# Tuning a helical minibinder against RbcX

The target is a chaperonin-like RbcX protein from flowering plants: NEKCFLFMMMQQLMNYFTYKAVRTVLTQLYEMNPPSYRWLYNFVAVNKPTDGKLFLRALGKERQELAERVMITRLSLYGKWIKKCDHAKMYEKISNENLELMRERLMETVIWPTDDTNTEKIG

The starting design is an 88-residue minibinder: MKKKTKEDHFKFLIEQFKAEMKELKSFLTLIGKAIYYFKHDGKHDPEDIEELEELYDVFKELEEEEEKEYKKVKKKLKEFKKKKKKKK

Folding the sequences together gives this model.
């Protein structure tokens, strides 16, 4: 029961900050980079960020630089608001998801040595 | 591809704000339920409950700020539509 509430709350919060980050980036692009604005506008019209992780995965496959911008933005927006309540757990989760998505992009372009698996088990 | 008008931009922002607020309201509802159940199950430390209450308050303030921004965008769209009618 407690695990269920925590999972659902974290999912809702990650989705919220993803939506907010997308709107923030769109607002910035509207003034600063109209071609990128038009592209992202059309992408969001078809690909809703209802699941933030899946949205960023899809965005990263087509425009990695915009996906990274949204990732950085959602972490920054969350950090701004958590200063009042010290929610280090959620900050870490957003950060870890961003790292996972970046790793996925890198893995698609690079062949990794098998020895790298040891770094996953330090704890 | 069609150019995006300023009216299209404001309408799009309104849609995004609605989606944002829906996620935030769902989050606040979940916290409220968790606080209620944890207070009544007798198995949770007061400090854990206080942490949830603080979280609720912080994000309730965020919801209020989102509402203010949403109203500003709606007002800008309404004013823009009035200017379009006067030109015609």
């Amino acid at each position: 029961n407690e695990k269920c509430f925590l999972f659902m709350m974290m999912q809702q919060l990650m989705n919220y900050f993803t939506y907010k980050a997308v709107r923030t980036v769109l607002t910035q692009l509207y003034e600063m980079n109209p071609p990128s604005y038009r592209w992202l506008y059309n992408f969001v019209a078809v690909n809703k960020p209802t699941d933030g992780k899946l949205f960023l995965r899809a965005l990263g496959k087509e425009r990695q630089e915009l996906a990274e911008r949204v990732m950085i933005t959602r972490l920054s927006l969350y950090g701004k608001w958590i200063k009042k309540c010290d929610h280090a757990k959620m900050y870490e989760k957003i950060s870890n998801e961003n790292l996972e998505l970046m790793r996925e992009r890198l893995m698609e372009t690079v062949i990794w040595p098998t020895d790298d698996t040891n770094t996953e088990k330090i704890g | 591809m069609k150019k995006k008008t300023k009216e299209d931009h404001f309408k799009f922002l309104i849609e995004q704000f609605k989606a944002e607020m829906k996620e935030l309201k769902s989050f606040l509802t979940l916290i409220g339920k968790a606080i209620y159940y944890f207070k009544h199950d007798g198995k949770h430390d007061p400090e854990d409950i206080e942490e949830l209450e603080e979280l609720y308050d912080v994000f309730k303030e965020l919801e209020e700020e989102e509402e203010k921004e949403y109203k500003k965008v709606k007002k800008k769209l309404k004013e823009f539509k009035k200017k379009k009618k006067k030109k015609k």

The binder's first helix runs from target Tyr30, Tyr37 and Tyr41, past Tyr16, Tyr19, Lys20 and Arg23 in the middle of the site, to Met9 and Phe5. Its second helix covers target Phe17 and Trp81. All structures and binding changes here are a computational model's predictions rather than experimental observations. Mutations are always in the binder, and each round builds on the running best, initially the starting design.

## The second helix and the middle of the site

Round 1 makes Glu54→Ala, and computed binding stays about level. The glutamate only grazes target Lys84 and Cys85, so there seems little to lose when alanine falls out of contact.

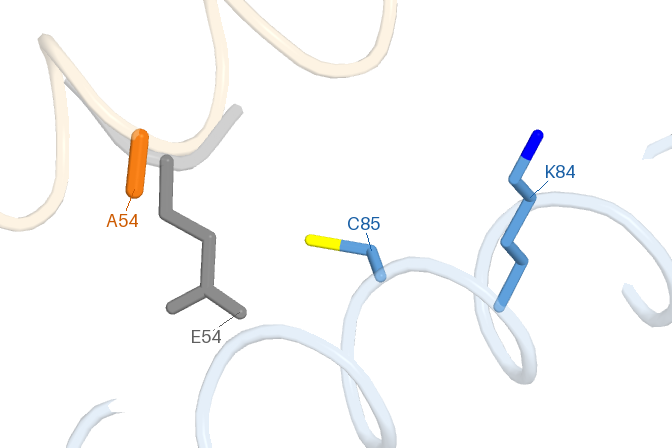
Glu54→Ala near target Lys84 and Cys85, with the old side chain gray, the new one orange and target residues blue. Here and below, any dashes link polar atoms that lie close in one sampled model; the text goes by what most predictions agree on, which may be fewer bonds.

With Glu23→Leu, Phe27→His and Leu55→Phe, round 2 is far less likely to bind, by the model. Originally, Glu23 meets target Asn15, Tyr16 and Tyr19, Phe27 covers target Met9, Gln12 and Leu13, and Leu55 touches target His87. The variant cannot be placed reliably, so its contacts are unknown. Polar histidine on a largely greasy patch is one plausible cause.

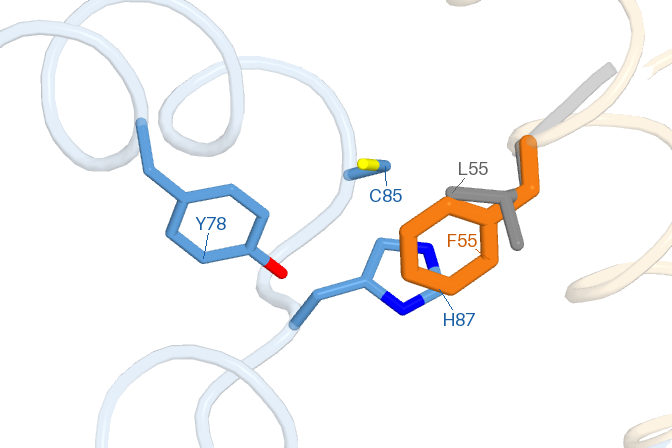
Leu55→Phe overlaid on the earlier pose, near target Tyr78, Cys85 and His87.

Round 3 combines Glu20→Gln, Leu55→Asp and Glu66→Arg, and computed binding drops steeply, again without a dependable pose. Both glutamates originally form salt bridges with target Arg23, and Glu66 also pairs with target Lys20 and hydrogen-bonds to Tyr16. Removing both acids and adding arginine probably suits this basic patch poorly, though Asp55 could contribute.

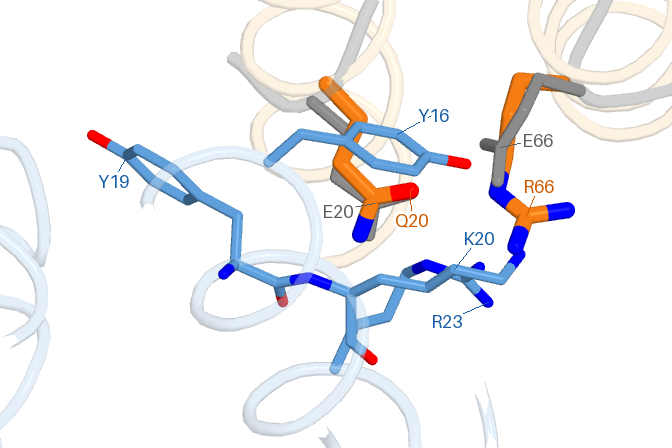
Glu20→Gln and Glu66→Arg overlaid on the earlier pose, with target Tyr16, Tyr19, Lys20 and Arg23.

## The binder's N-terminal stretch and the edges of the site

Lys4→Glu, in round 4, leaves predicted binding essentially unchanged. Neither side chain makes lasting contact from this loop. Elsewhere, binder Asp41 comes near the similarly charged target Glu2, without evident cost.

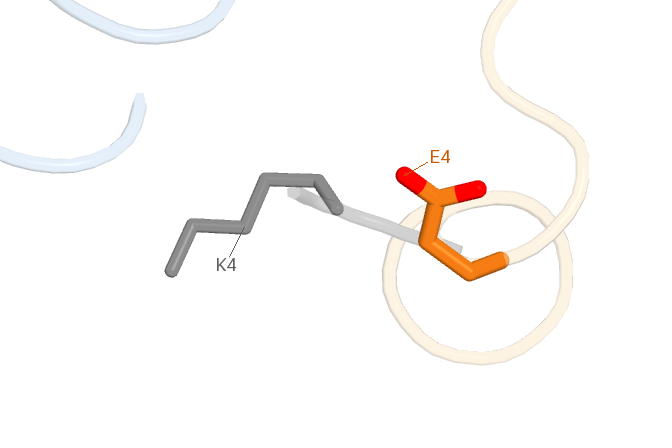
Lys4→Glu with the old binder overlaid on the new pose and no target residue near enough to draw.

Round 5 brings Asp8→Asn, Phe12→Tyr and Glu20→Ala, and is predicted to bind more weakly. Position 8 still just brushes target Tyr41, and the ring at 12 stays against target Leu26, Tyr41 and Val44. Ala20 keeps target Tyr16 and Tyr19 but loses Lys20 and the Arg23 salt bridge. This round alone cannot separate the effects.

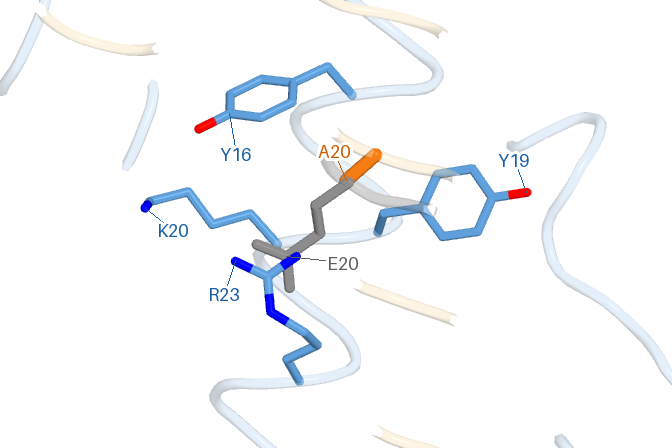
Glu20→Ala beside target Tyr16, Tyr19, Lys20 and Arg23.

Round 6 isolates Phe12→Tyr, and computed binding goes down. The ring still meets target Leu26, Tyr41 and Val44, so the contacts don't explain the loss. Tyrosine adds only a hydroxyl, suggesting that this hydrophobic pocket dislikes extra polarity or length.

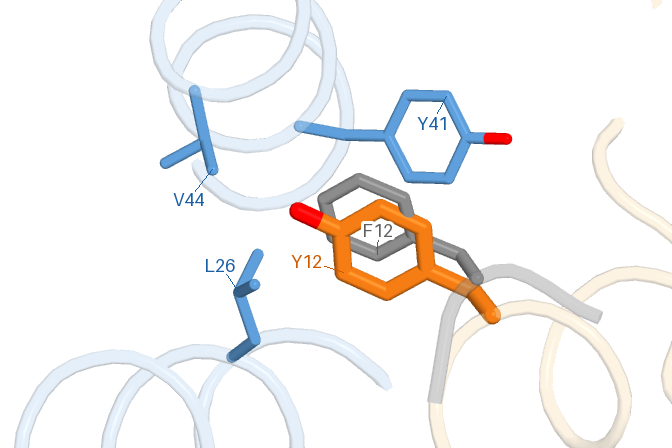
Phe12→Tyr among target Leu26, Tyr41 and Val44.

In round 7, His9→Met, Glu51→Leu and Leu62→Val make the design less likely to bind, by the model. Binder Met9 stays against target Tyr30 and Tyr37 but lacks histidine's hydrogen bond to the latter. Position 51 remains marginal at target His87, and the shorter Val62 still reaches target Tyr16 and Trp81. Packing around target Arg23 thins, although binder Glu20 gains a salt bridge to target Lys20. The missing hydrogen bond or the looser fit could be responsible.

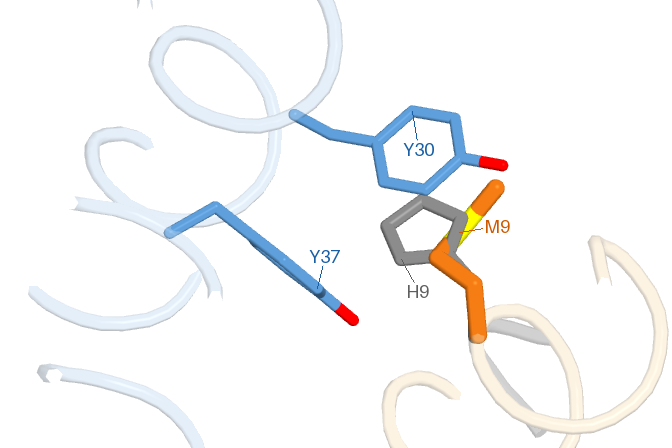
His9→Met beside target Tyr30 and Tyr37.

Round 8, Glu54→Pro, is predicted to bind about as well as the running best. Proline often disrupts helices, but here it appears tolerated, giving up only the faint contact with target Lys84 and Cys85.

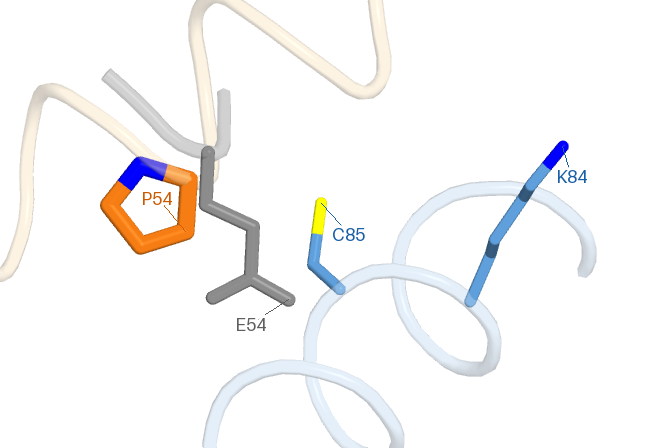
Glu54→Pro near target Lys84 and Cys85.

Lys4→Ile, Asp8→Asn and Glu20→Ala make up round 9, and computed binding holds steady. Ile4 now lies against target Tyr37, Arg38 and Tyr41, and binder Glu61 reaches target Trp81. Asn8 stays peripheral, while Ala20 again gives up the salt bridge to target Arg23. Either that bridge is dispensable or the new contacts compensate. The starting design remains the running best.

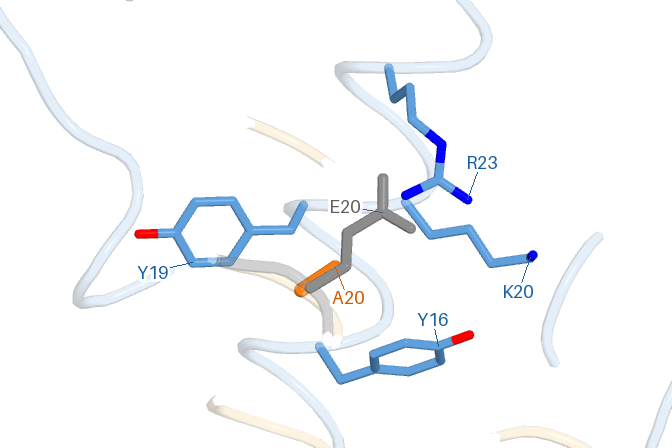
Glu20→Ala with target Tyr16, Tyr19, Lys20 and Arg23.

## Around target Tyr19 and Trp81

Round 10 makes Gln16→Leu, and the design is predicted to bind far more tightly. Glutamine leans on target Arg23, whereas leucine settles against target Tyr19 and Val44. Nearby, binder Phe12 adds target Ala45, and binder Glu15 and Glu20 gain salt bridges to target Lys48 and Lys20, respectively, while some packing on target Arg23 disappears. Leucine probably extends the hydrophobic cluster around Phe12, with no amide to strip of water. This becomes the running best.

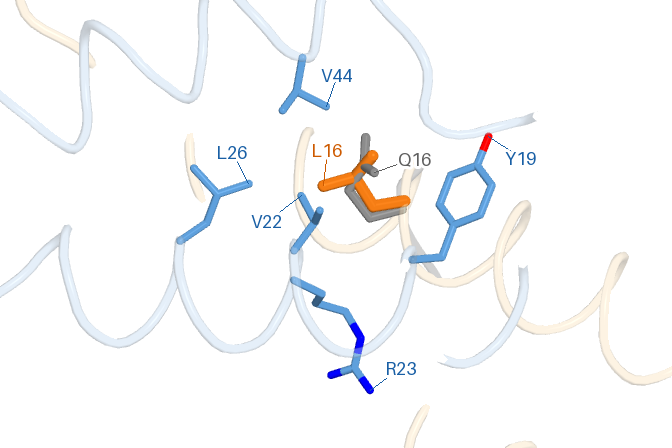
Gln16→Leu among target Tyr19, Val22, Arg23, Leu26 and Val44.

Adding Lys4→Leu, Glu23→Lys and Ala34→Arg in round 11 leaves computed binding about the same. Lys4 by now touches target Tyr37 and Tyr41, and leucine adds Arg38. Lys23 keeps the glutamate's neighbors and adds target Thr50, while Arg34 trades target Phe5 for Met9 and a salt bridge with Glu2. These gains may be offset as binder Phe27 loses target Gln12 and binder Tyr37 loses target Phe5.

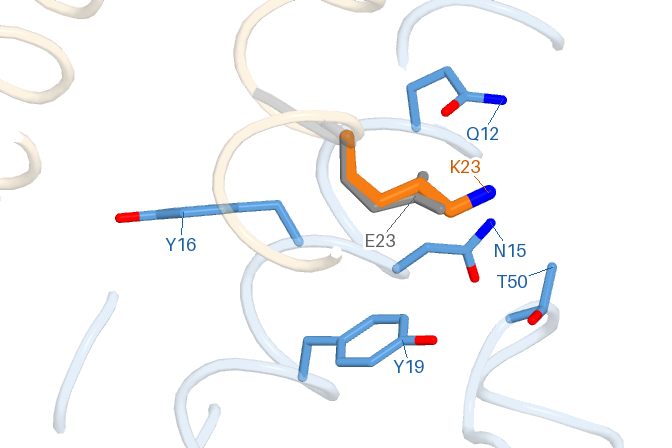
Glu23→Lys near target Gln12, Asn15, Tyr16, Tyr19 and Thr50.

Round 12 introduces Ala19→Gly, Phe59→Arg and Leu62→Pro, and is predicted to bind far more weakly. Phe59 sits against target Leu13, Phe17 and Ile82, but arginine reaches only Trp81. Pro62 keeps target Trp81 and loses Tyr16, and Gly19 nearly lets go of target Tyr19. A charge in a hydrophobic site and two helix-destabilizing residues are all plausible causes.

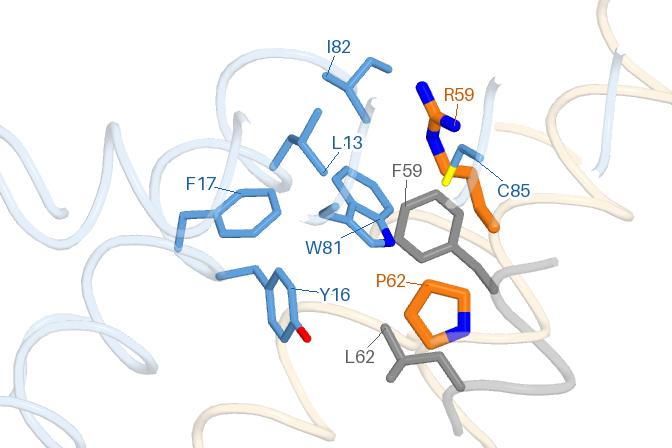
Phe59→Arg and Leu62→Pro with target Leu13, Tyr16, Phe17, Trp81, Ile82 and Cys85.

## Along the face of the first helix

After Phe27→Tyr in round 13, the design is about as likely to bind, by the model. Both rings cover target Met9, Gln12 and Leu13. Unlike position 12, this position accepts a hydroxyl, perhaps because the patch has a polar edge.

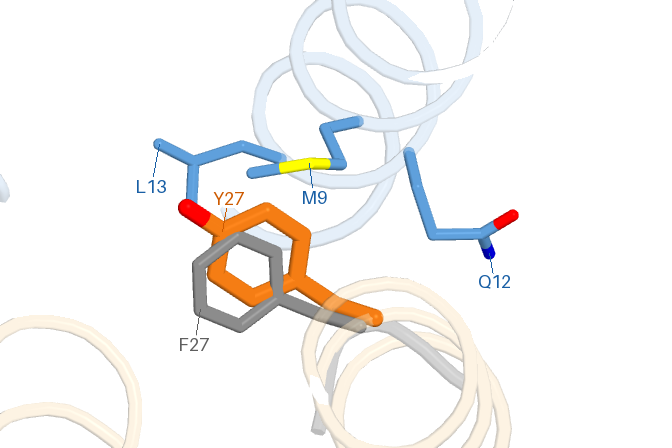
Phe27→Tyr against target Met9, Gln12 and Leu13.

Round 14 tries Glu20→Trp, Leu24→Met and Tyr37→Trp, with little change in computed binding. Trp20 keeps target Tyr16 and Tyr19 but forfeits the salt bridges. Met24 leaves target Tyr16, and Trp37 leaves target Phe5. Other central contacts loosen too, but binder His9 gains target Leu26 and a hydrogen bond to Thr27, which may compensate.

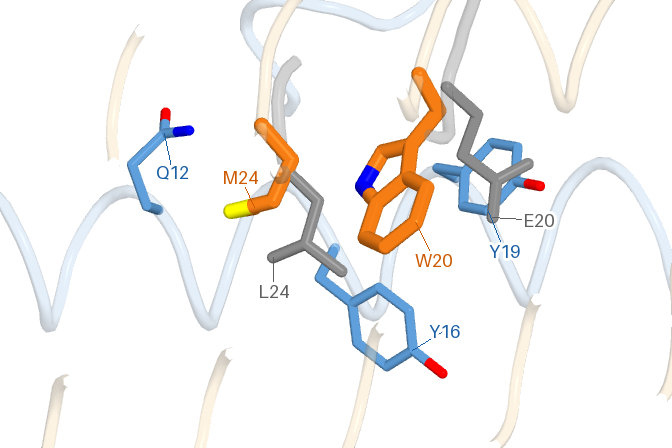
Glu20→Trp and Leu24→Met near target Gln12, Tyr16 and Tyr19, with the old binder overlaid on the new pose.

With Thr5→Asn, Lys6→Trp and Glu23→Leu in round 15, predicted binding stays level. Position 5 still skims target Tyr30, while position 6 gains a backbone hydrogen bond with it, and binder Lys4 loses its contacts. Leu23 retains target Asn15, Tyr16 and Tyr19, so reach may matter more than charge there. That shifts suspicion for round 2 toward His27 or Phe55.

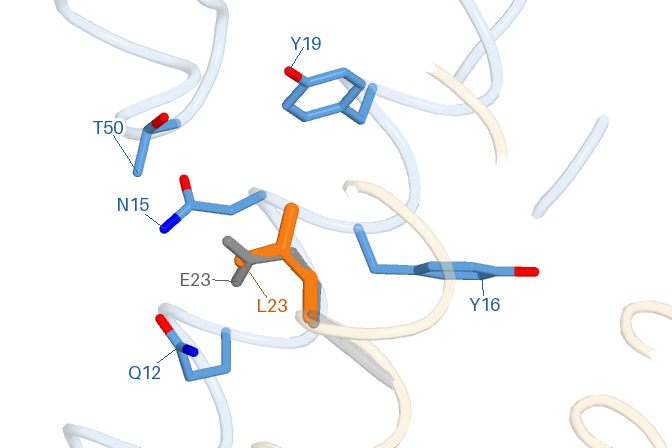
Glu23→Leu near target Gln12, Asn15, Tyr16, Tyr19 and Thr50.

Round 16 makes Phe12→Tyr with binder Leu16 present, and computed binding goes down. Tyrosine hydrogen-bonds to the backbone of target Tyr41 but loses Val44 and Ala45, and binder Glu15 loses its salt bridge to target Lys48. The new bond apparently does not repay the disturbed hydrophobic fit.

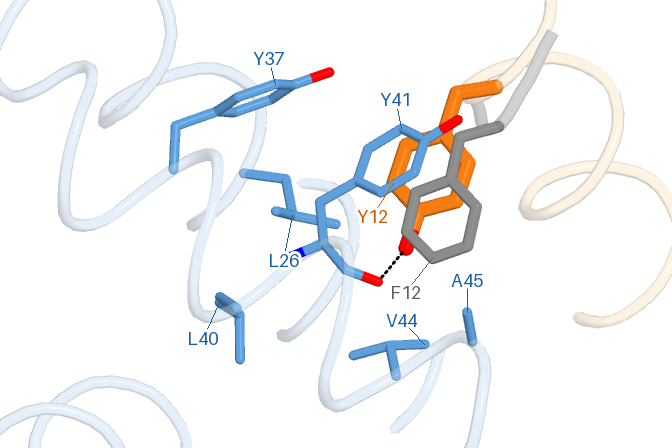
Phe12→Tyr among target Leu26, Tyr37, Leu40, Tyr41, Val44 and Ala45.

## Target Met9, Gln12 and the Val44 pocket

Round 17, with Leu16→Trp, Phe27→Pro and Ala34→Met, is less likely to bind, by the model. Trp16 reaches further than leucine, adding target Val22, Arg23, Lys48 and Pro49, but the salt bridges to target Lys48 and Lys20 disappear. Pro27 loses target Met9 and Leu13, while Met34 stays on target Phe5. Replacing a mid-helix ring with proline is a likely cost, though tryptophan's bulk may also matter.

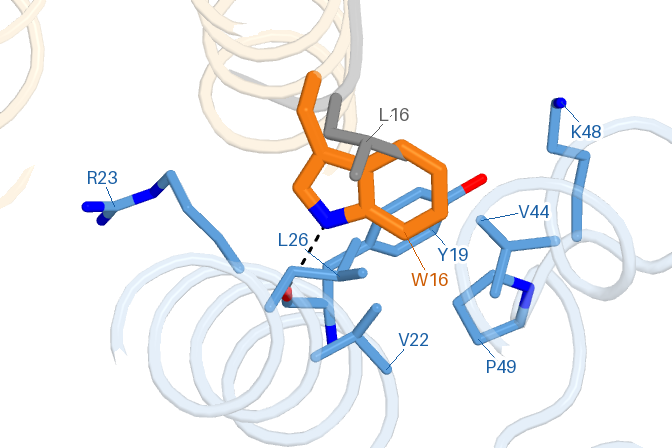
Leu16→Trp among target Tyr19, Val22, Arg23, Val44, Lys48 and Pro49.

Round 18 combines Lys2→Arg, Leu30→Thr and Asp48→Thr, and computed binding goes up. Thr30 preserves leucine's contacts with target Met8 and Met9 and adds a hydrogen bond to Gln12. Arg2 loses a faint contact with target Arg38, and binder position 48 has no stable partner before or after. Threonine's methyl and hydroxyl suit the mixed surface facing position 30, making that mutation the likeliest contributor, though it is not isolated. All three enter the running best.

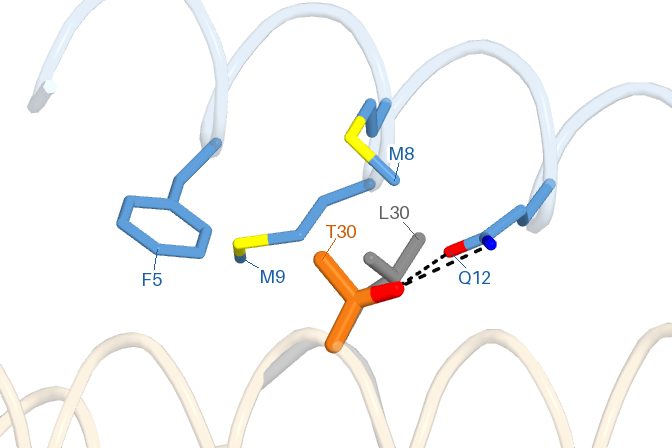
Leu30→Thr beside target Phe5, Met8, Met9 and Gln12.

In round 19, Phe12→Tyr, Glu23→Gln and Phe27→Asn give a design predicted to bind far more weakly. Tyr12 loses target Val44 and Ala45, and binder Leu16 also slips off Val44. Gln23 leaves target Asn15, Tyr16 and Tyr19, while Asn27 no longer reaches target Leu13. Loosening several parts of the helix at once probably explains the size of the drop.

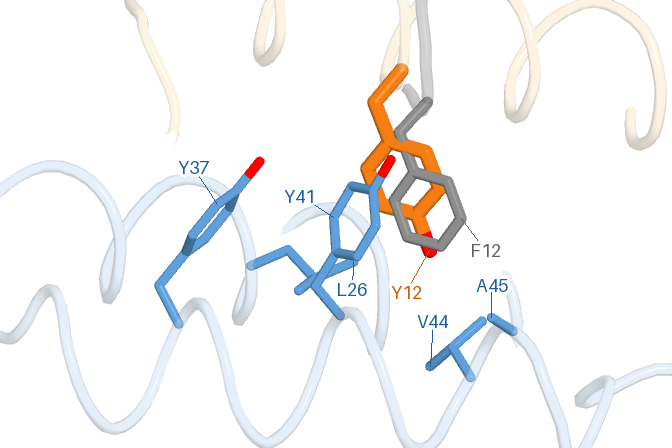
Phe12→Tyr with target Leu26, Tyr37, Tyr41, Val44 and Ala45.

## The whole interface

The best design comes from round 18 and carries Lys2→Arg, Gln16→Leu, Leu30→Thr and Asp48→Thr. Its interface is modelled with confidence, and it is predicted to bind far more tightly than the start.

Its sequence is: MRKKTKEDHFKFLIELFKAEMKELKSFLTTIGKAIYYFKHDGKHDPETIEELEELYDVFKELEEEEEKEYKKVKKKLKEFKKKKKKKK

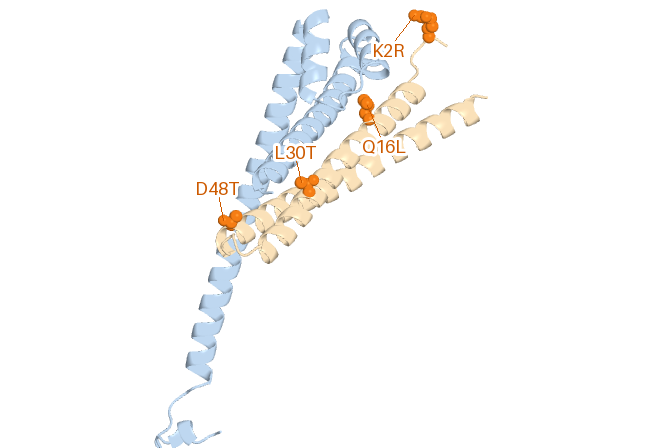
The final complex, with the target pale blue, the binder pale orange and side chains that differ from the start as orange spheres.

The predictions favor a hydrophobic pair on the binder's first helix: Phe12 against target Leu26, Tyr41, Val44 and Ala45, and Leu16 against target Tyr19 and Val44. Single mutations support both choices. Binder position 27 appears to want phenylalanine or tyrosine over target Met9 and Leu13.

Evidence from combined mutations is less certain. It favors Thr30 and His9 as hydrogen-bond partners for target Gln12 and Tyr37, respectively, hydrophobic Phe59 and Leu62 on the second helix, and acidic Glu66 facing the target's basic patch. Binder positions 4 and 54 are permissive, and 20 and 23 accept several side chains in combination with other changes.

The predictions argue against tyrosine at binder position 12 and, more tentatively, against smaller polar residues at 27, proline at 27 or 62, and positive charge at 59 or 66.